Biochemist: The target is a bacterial YbaB/EbfC family DNA-binding protein: MAGIFDTLKQLSELRKQAAQFQKLLLNKIVEVSSPGNEIKIKVNGKMEILNLEFSPEVLKPEKKEYLERLFIKTWANAQKEVEKLIRKEIKMQLPNIPF

The starting antibody Fv, numbered sequentially along each chain, is: VH: EVQLVQSGAEVKKPGASVKVSCKASGYTFTDYWMHWVRQAPGQGLEWIGGIYPKNGRTFYRRKFQGRVTMTADTSTSTVYMELSSLRSEDTAVYYCARTDEDSIFAFGYWGQGTLVTVSS VL: DVQVTQSPSSLSASVGDRVTITCRSSQSLLGVPPFLLLSWYLHKPGKAPQLLIYEASSLESGVPDRFSGSGSGTDFTLTISSLQPEDFATYYCQQYDLGTSTFGQGTKVEIK

The two are predicted to dock like this:
């Protein structure tokens, strides 16, 4: 009986800490631009795109393949920046992060 | 280089307790979670739980809750795992494992293992 | 608890073969986006497990690049591009889910 009660308490604490960490990540924001500012991506620490801007110069039909490749590259860079931010937060929260 | 050195093999009777030690060196002992993983004969790996030595915080797999206790001694850089009310199915090699530098959810360094035999 | 199932349970292969092992979890839990909290280990009898891949696709330092990991959601794959004599071992995936680590049942890779 004591083991079951301790398990439920441990799970409750883990869920609370995970929720608090997820909430922290929502407030961490990264903005990444492609060269020449043709694409701008604003993204939070949960990898949610908050804003996406394209310059008019890349919104031409003949630029379709260029825009697709540029977005893939710009998004990859944004993901890398968010990963750096999250790893920094994990190090700061290490004693509190549920395992 | 990171090293984890465990205590020697143990033979126990059902209902007894065992305490396995894991001495760490080559890194800042209090900065990393230490975990325990076991392998019973013919079985796969099974995670038991972990401890954060700086503050003694522990998490145990539900199956072991109430039977396992993990402690850390920062003065000797040693983690202990004690398993009580032993049964024959607790016969296994027990490993300590430290989390990886790049991911705290992966086990980058492992002790040599400690065979615990529970026999009637 | 998340259930983790590997396939195949065992396989036979020759040196130089391409080997593929899969790991499927009962639910898609990332825990900490964007990190895919799945790792791969090599384990030989009488030796400690060795971390090969962390976060689904990241190669651990000192591990040969013939090992690679991929996957997302519930389905993950470990690939050995050209099997070497030292690669005959049992392989385990490991998933983290909210304070709990869970290993797959293992895949034994045997010499043909």
């Amino acid at each position: 009986m004591a083991g079951i009660f301790d398990t439920l308490k441990q799970l409750s604490e883990l869920r609370k800490q995970a929720a608090q960490f997820q909430k922290l990540l929502l407030n961490k924001i990264v903005e990444v631009s492609s060269p020449g500012n043709e694409i701008k991506i604003k993204v939070n620490g949960k990898m949610e795109i908050l804003n996406l801007e394209f310059s008019p110069e890349v919104l031409k039909p003949e630029k379709k393949e260029y825009l697709e490749r540029l977005f893939i590259k710009t998004w990859a860079n944004a993901q890398k920046e968010v990963e750096k931010l999250i790893r920094k937060e994990i190090k700061m929260q290490l004693p509190n992060i549920p395992f | 280089e990171v090293q984890l050195v465990q205590s020697g093999a143990e033979v126990k009777k059902p209902g007894a307790s065992v305490k396995v030690s894991c001495k760490a060196s080559g890194y800042t002992f209090t900065d990393y979670w230490m975990h325990w993983v076991r392998q019973a004969p013919g079985q796969g790996l099974e995670w038991i739980g972990g401890i954060y030595p700086k503050n003694g915080r522990t998490f145990y797999r539900r199956k072991f809750q109430g039977r396992v206790t993990m402690t850390a001694d920062t003065s000797t850089s040693t983690v202990y795992m004690e398993l009580s009310s032993l049964r024959s199915e607790d016969t296994a090699v027990y490993y300590c494992a430290r989390t990886d530098e790049d991911s705290i959810f992966a086990f980058g360094y492992w002790g040599q293992g400690t065979l615990v035999t529970v026999s009637s | 608890d998340v259930q983790v199932t590997q396939s195949p349970s065992s396989l036979s292969a020759s040196v130089g073969d391409r080997v593929t092992i899969t790991c499927r979890s009962s639910q898609s839990l990332l825990g900490v986006p964007p990190f895919l909290l799945l790792s791969w280990y090599l384990h030989k009898p009488g030796k400690a497990p060795q971390l090969l891949i962390y976060e689904a696709s990241s190669l651990e330092s000192g591990v040969p690049d013939r090992f690679s990991g991929s996957g997302s959601g519930t389905d993950f794959t470990l690939t050995i591009s050209s099997l070497q004599p030292e690669d005959f071992a049992t392989y385990y995936c490991q998933q983290y889910d909210l304070g709990t680590s869970t290993f797959g049942q293992g895949t034994k890779v045997e010499i043909k």

Structural biologist: All structures and binding changes here are computed predictions, unconfirmed by measurement.

Biochemist: What comes of mutating heavy tryptophan 33 to lysine and light serine 58 to threonine?

Structural biologist: A predicted gain, and both mutations carry forward. In CDR-H1, Trp33 only grazes target Leu94, Ile97 and Phe99. The flexible lysine lies against Leu94 and Phe99 and hydrogen-bonds to the latter's backbone. Light position 58 makes no lasting contact either way, so lysine is the likelier contributor, though it isn't isolated.

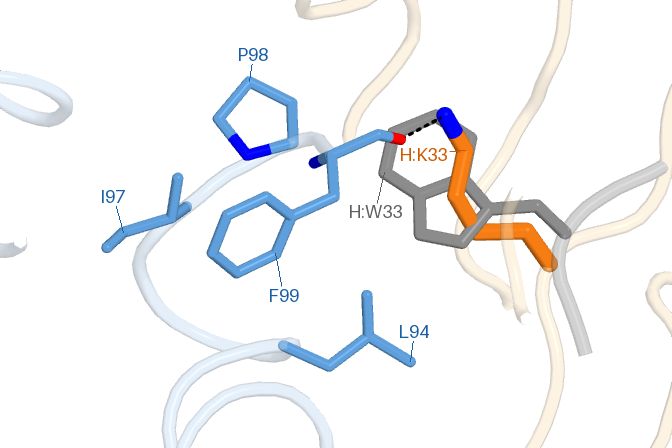
Heavy tryptophan 33 to lysine, with the old side chain gray, the new one orange, and target Leu94, Ile97, Pro98 and Phe99 blue. The close-ups each come from a single predicted structure, whose polar contacts are dashed; only those that persist from model to model count as bonds in the text.

Biochemist: And heavy lysine 33 to asparagine?

Structural biologist: That is expected to reduce affinity sharply. No reliable binding arrangement emerges, but asparagine is probably too short to reproduce lysine's contacts with target Leu94 and Phe99.

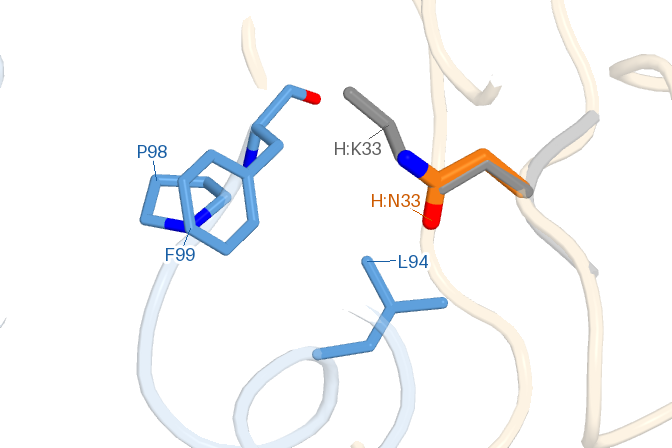
Heavy lysine 33 to asparagine, overlaid on the earlier pose beside target Leu94, Pro98 and Phe99.

Biochemist: What about heavy arginine 57 to serine, heavy isoleucine 104 to tyrosine and light glutamate 55 to tyrosine?

Structural biologist: A large predicted loss, with no trustworthy placement. In the running best, heavy Arg57 hydrogen-bonds to target Gln17 and the Asn96 backbone, heavy Ile104 meets target Ile90 and Phe99, and light Glu55 forms a salt bridge with target Arg87. Disturbing any of these could matter.

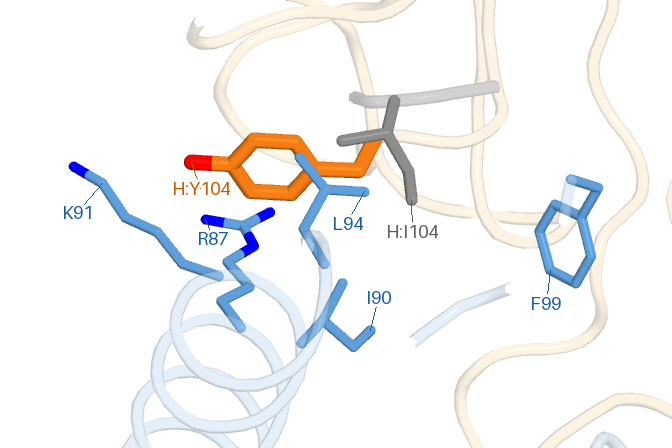
Heavy isoleucine 104 to tyrosine, near target Ile90, Leu94 and Phe99.

Biochemist: Suppose we combine heavy arginine 57 to lysine, light phenylalanine 35 to histidine and light leucine 98 to isoleucine.

Structural biologist: This candidate is predicted to bind more tightly and becomes the running best. In CDR-L1, His35 trades phenylalanine's packing across target Glu83, Ile86 and Arg87 for contact with Glu83 that includes a hydrogen bond, plausibly suiting that acidic spot. Light Ile98 still touches target Leu14 and Ala18, while heavy Lys57 gives up arginine's hydrogen bonds. The binder also shifts, so no single mutation earns the credit.

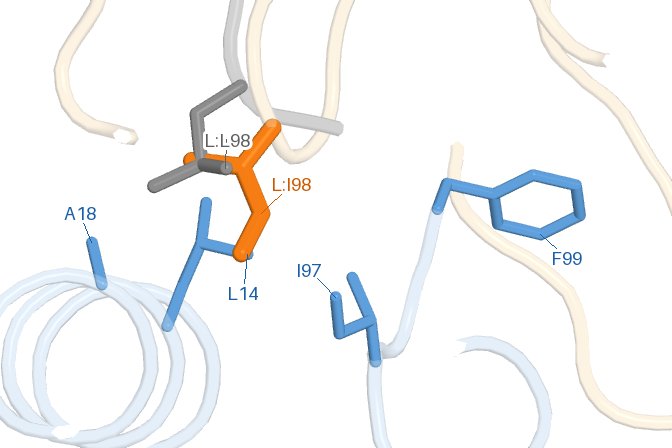
Light leucine 98 to isoleucine, among target Leu14, Ala18, Ile97 and Phe99.

Biochemist: How does heavy phenylalanine 107 to leucine fare?

Structural biologist: Predicted binding is about the same, so phenylalanine stays. Neither side chain at this CDR-H3 position steadily engages the target.

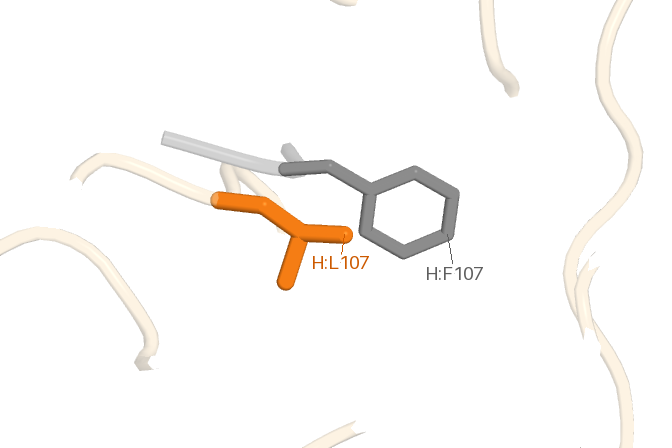
Heavy phenylalanine 107 to leucine, with no target residue close enough to draw.

Biochemist: And light valine 32 to isoleucine, leucine 36 to asparagine and glutamate 55 to glutamine?

Structural biologist: The modelled interaction gets much weaker, and the new contacts are uncertain. Light Val32 and Leu36 normally rest against target Ile86, with Val32 also reaching target Phe21. Polar asparagine may suit that greasy surface poorly, and glutamine lacks the charge that pairs with target Arg87.

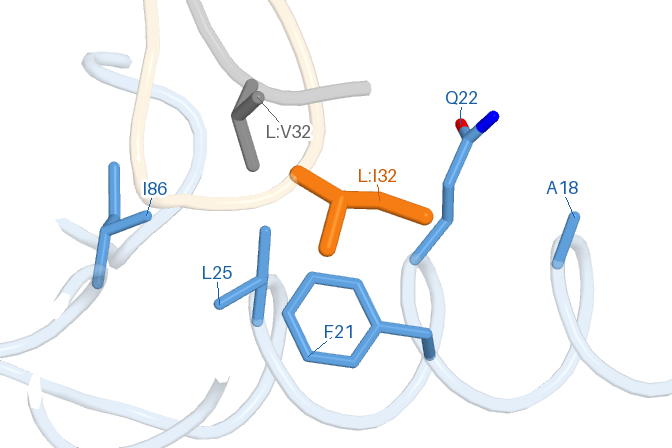
Light valine 32 to isoleucine, superimposed on the earlier pose near target Phe21, Leu25 and Ile86.

Biochemist: What of heavy phenylalanine 59 to isoleucine, with light leucine 36 to tyrosine and light glutamate 55 to tyrosine?

Structural biologist: The predicted effect is strongly negative, without a dependable structure. The candidate removes the CDR-H2 ring lying against target Leu14 and Phe99, enlarges the side chain facing target Ile86, and gives up the salt bridge. Their costs can't be separated.

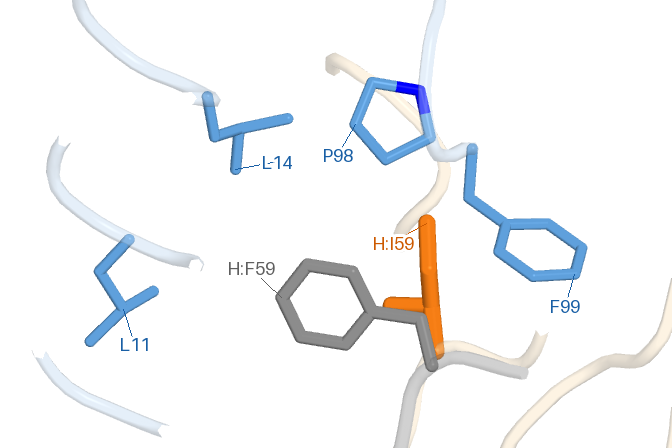
Heavy phenylalanine 59 to isoleucine, laid onto the earlier pose beside target Leu14, Pro98 and Phe99.

Biochemist: What does heavy lysine 33 to phenylalanine do?

Structural biologist: Expected affinity is essentially unchanged, and lysine stays. In this running best, lysine touches target Phe99 without the earlier hydrogen bond. Phenylalanine reaches target Leu94 and Phe99, while heavy His35 loses touch with Phe99. Nonpolar packing apparently serves about as well here.

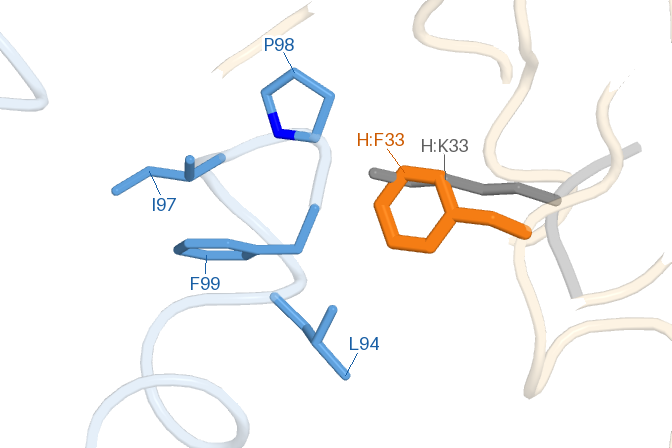
Heavy lysine 33 to phenylalanine, facing target Leu94, Ile97, Pro98 and Phe99.

Biochemist: And light leucine 36 to valine?

Structural biologist: It is predicted to bind far more weakly. Leucine sits against target Ile86, whereas valine merely brushes target Ile90. A new backbone hydrogen bond between light Gly99 and target Pro98 doesn't compensate. Both side chains are hydrophobic, which suggests that leucine's reach and shape matter.

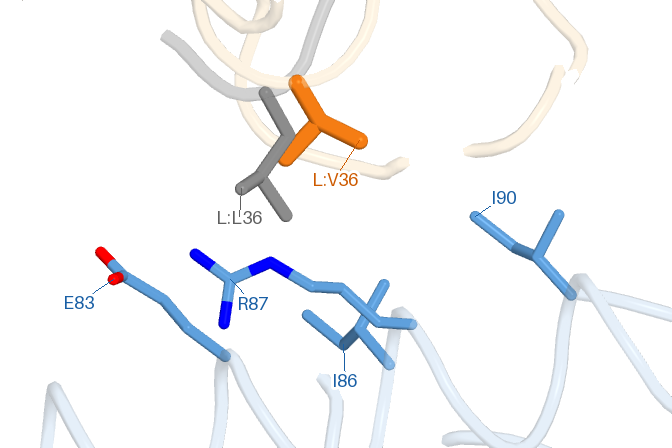
Light leucine 36 to valine, alongside target Glu83, Ile86, Arg87 and Ile90.

Biochemist: What happens with light tyrosine 96 to glycine?

Structural biologist: A large predicted gain, making this the running best. The CDR-L3 tyrosine leans on target Phe99, while glycine has no stable contact. Target Phe99 now exchanges packing with heavy Lys33, His35 and Phe59 for packing with heavy Ile104, and its backbone again hydrogen-bonds to heavy Lys33. Heavy Asn55 also bonds to the target's Pro95 backbone. Removing the ring may let the target's tail settle more comfortably.

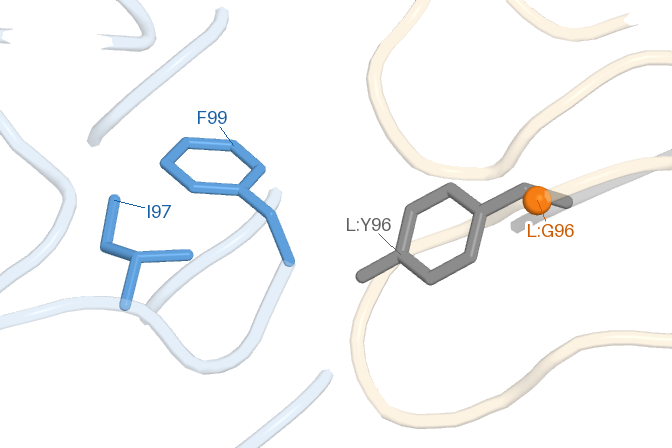
Light tyrosine 96 to glycine, next to target Ile97 and Phe99.

Biochemist: How about light leucine 30 to valine and light glycine 99 to proline?

Structural biologist: Together they are expected to reduce affinity greatly. Light Val30 keeps target Phe21 but swaps target Phe99 for Ala18. Proline touches target Leu14 but has no backbone NH, possibly explaining why glycine's hydrogen bond with target Pro98 disappears. Neighbouring light Ile98 also loses target Leu14, Gln17 and Ala18.

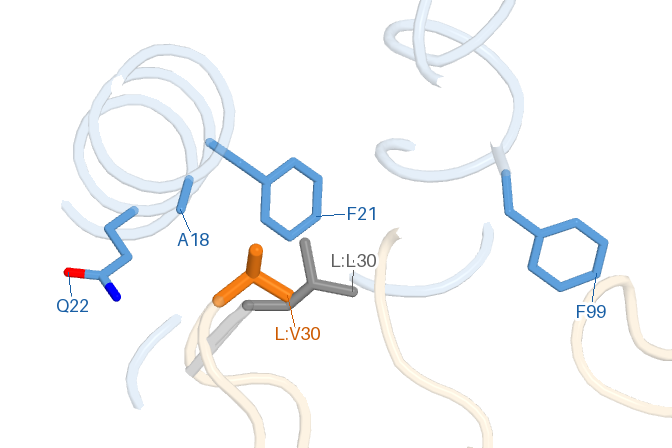
Light leucine 30 to valine, with target Ala18, Phe21, Gln22 and Phe99.

Biochemist: And light leucine 29 to isoleucine?

Structural biologist: The predicted effect is negative. The backbone of light Leu29 hydrogen-bonds to target Gln22; isoleucine loses that bond and only skims target Ala18. Heavy Lys33 also loses its bond to the tail. Branching nearer the backbone may nudge CDR-L1, with effects across the interface.

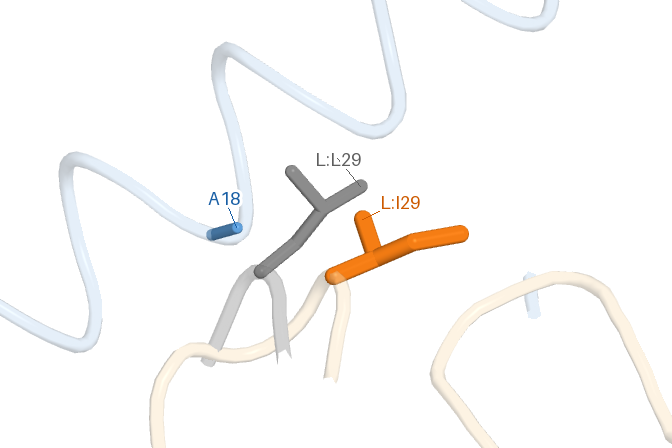
Light leucine 29 to isoleucine, near target Ala18.

Biochemist: Take heavy aspartate 102 to tyrosine, light leucine 29 to phenylalanine and light isoleucine 98 to leucine.

Structural biologist: That gives a predicted loss, which the contacts don't readily explain. Heavy position 102 has no steady partner either way, and light Phe29 preserves the backbone bond to target Gln22. Light Leu98 covers much the same surface as isoleucine, exchanging target Ile97 for Phe99.

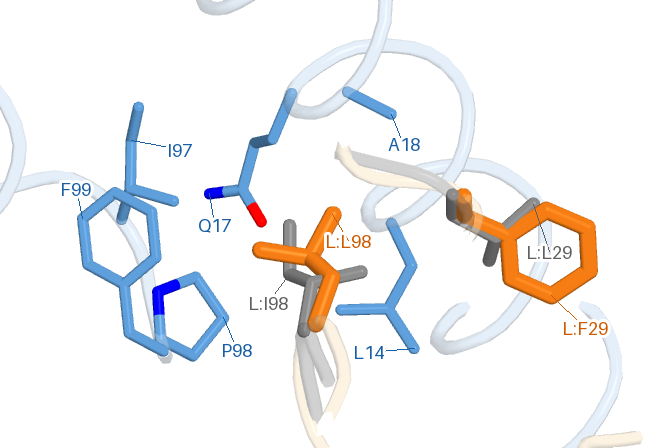
Light isoleucine 98 to leucine and leucine 29 to phenylalanine, with target Leu14, Ala18, Ile97 and Phe99.

Biochemist: What about heavy tyrosine 52 to methionine, light glutamate 55 to glutamine and light glycine 99 to valine?

Structural biologist: The modelled interaction gets weaker, and the binder repositions. In CDR-H2, methionine loses the ring's contact with target Leu94 and Pro95. Light Gln55 offers target Arg87 a hydrogen bond in place of a salt bridge. Light Val99 meets target Leu14 and Phe99 but forfeits the backbone bond with Pro98. Each could contribute.

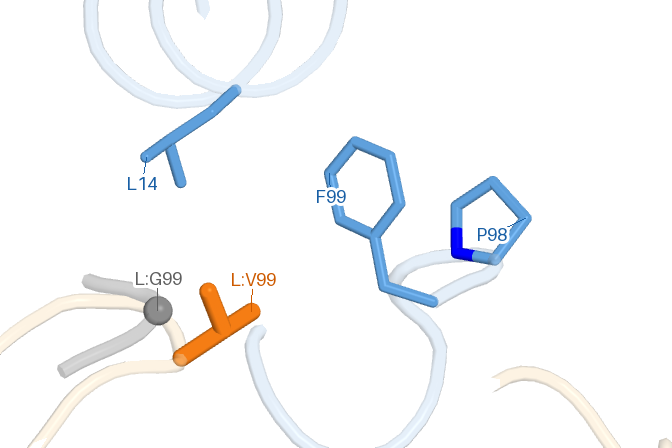
Light glycine 99 to valine, beside target Leu14, Pro98 and Phe99.

Biochemist: And light leucine 36 to alanine?

Structural biologist: A large predicted loss, leaving no convincing complex. A methyl group probably cannot span the distance to target Glu83 and Ile86 as leucine does, in keeping with the valine result.

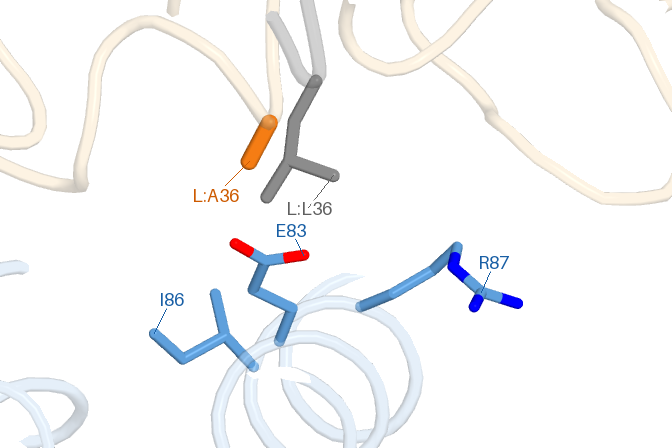
Light leucine 36 to alanine, facing target Glu83, Ile86 and Arg87.

Biochemist: How do heavy lysine 33 to methionine, light glutamate 55 to arginine and light glycine 99 to aspartate fare?

Structural biologist: The candidate is predicted to bind much more weakly. In a shifted pose, light Arg55 leaves target Arg87, perhaps through charge repulsion, to pair with target Glu83 and touch Lys80. Heavy Met33 meets target Pro98, and light Asp99 lies against hydrophobic target Leu11 and Leu14, an unpromising setting for a charge. Both positions lose their hydrogen bonds to the tail.

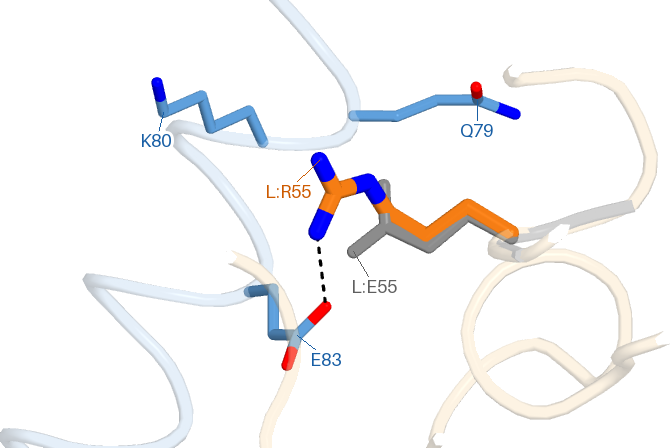
Light glutamate 55 to arginine, with the old binder laid onto the new pose near target Gln79, Lys80 and Glu83.

Biochemist: Consider heavy lysine 33 to serine, heavy asparagine 55 to glycine and light isoleucine 98 to tyrosine.

Structural biologist: These are expected to reduce affinity. The smaller heavy residues lose the hydrogen bonds to the target backbone at Phe99 and Pro95. Light Tyr98 adds one to target Gln17 but lets go of Ala18 and Pro98, apparently a poor exchange overall.

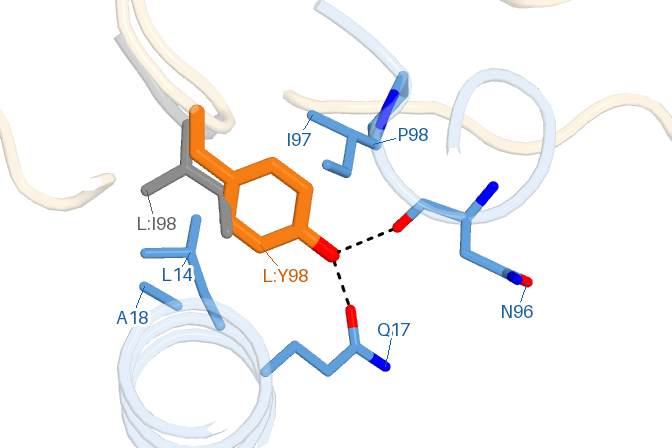
Light isoleucine 98 to tyrosine, among target Leu14, Gln17, Ala18, Ile97 and Pro98.

Biochemist: And light histidine 35 to tyrosine with light isoleucine 98 to arginine?

Structural biologist: The predicted effect is strongly negative, and the binder can't be placed reliably. Tyrosine may not reproduce histidine's bond to target Glu83, while arginine would bring charge to the largely nonpolar patch around target Leu14 and Ile97. Either could be responsible.

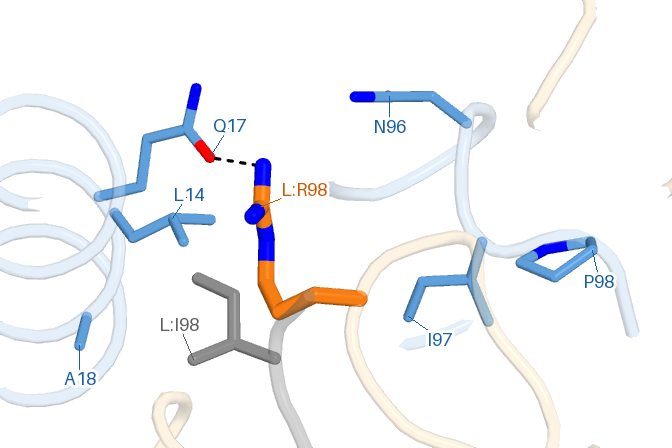
Light isoleucine 98 to arginine, near target Leu14, Gln17, Ala18, Ile97 and Pro98.

Biochemist: Which design comes out best overall?

Structural biologist: The candidate that introduces light tyrosine 96 to glycine, a large predicted gain over the start with a confidently modelled interface. It also carries heavy tryptophan 33 to lysine and arginine 57 to lysine, plus light phenylalanine 35 to histidine, serine 58 to threonine and leucine 98 to isoleucine.

Its sequence is: VH: EVQLVQSGAEVKKPGASVKVSCKASGYTFTDYKMHWVRQAPGQGLEWIGGIYPKNGKTFYRRKFQGRVTMTADTSTSTVYMELSSLRSEDTAVYYCARTDEDSIFAFGYWGQGTLVTVSS VL: DVQVTQSPSSLSASVGDRVTITCRSSQSLLGVPPHLLLSWYLHKPGKAPQLLIYEASTLESGVPDRFSGSGSGTDFTLTISSLQPEDFATYYCQQGDIGTSTFGQGTKVEIK

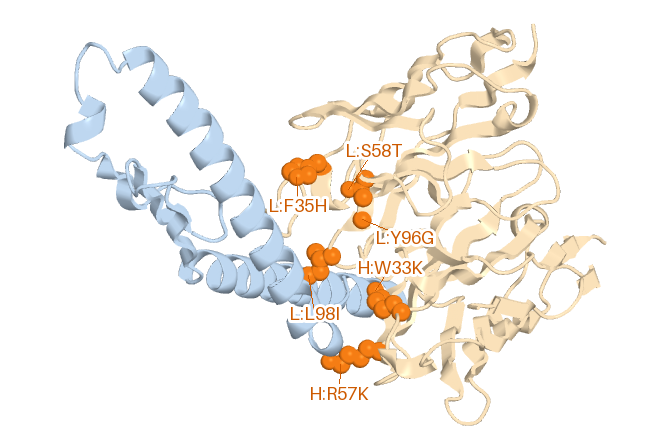
The whole final complex, with the target pale blue, the binder pale orange and side chains that differ from the start as orange spheres.

Biochemist: So what does this target want from a binder?

Structural biologist: The predictions favor nonpolar packing and backbone hydrogen bonds around its tail. Heavy Tyr52, Phe59, Ile104 and Phe105 supply packing, while heavy Lys33, heavy Asn55 and light Gly99 supply the bonds. Heavy position 33 appears to need a side chain that fits against the tail, as lysine or phenylalanine does, and light position 96 does better with glycine than with tyrosine's bulk.

Along the helices, they favor light Leu36 against target Ile86, hydrophobic light Leu30 and Ile98 at target Phe21 and Leu14, and polar partners for the charges: light His35 for target Glu83 and acidic light Glu55 for target Arg87.

Single mutations argue against shortening light Leu36, placing asparagine at heavy 33 or placing isoleucine at light 29. Replacing light Glu55 or Gly99 also looks unfavorable, though that evidence comes only from combined mutations.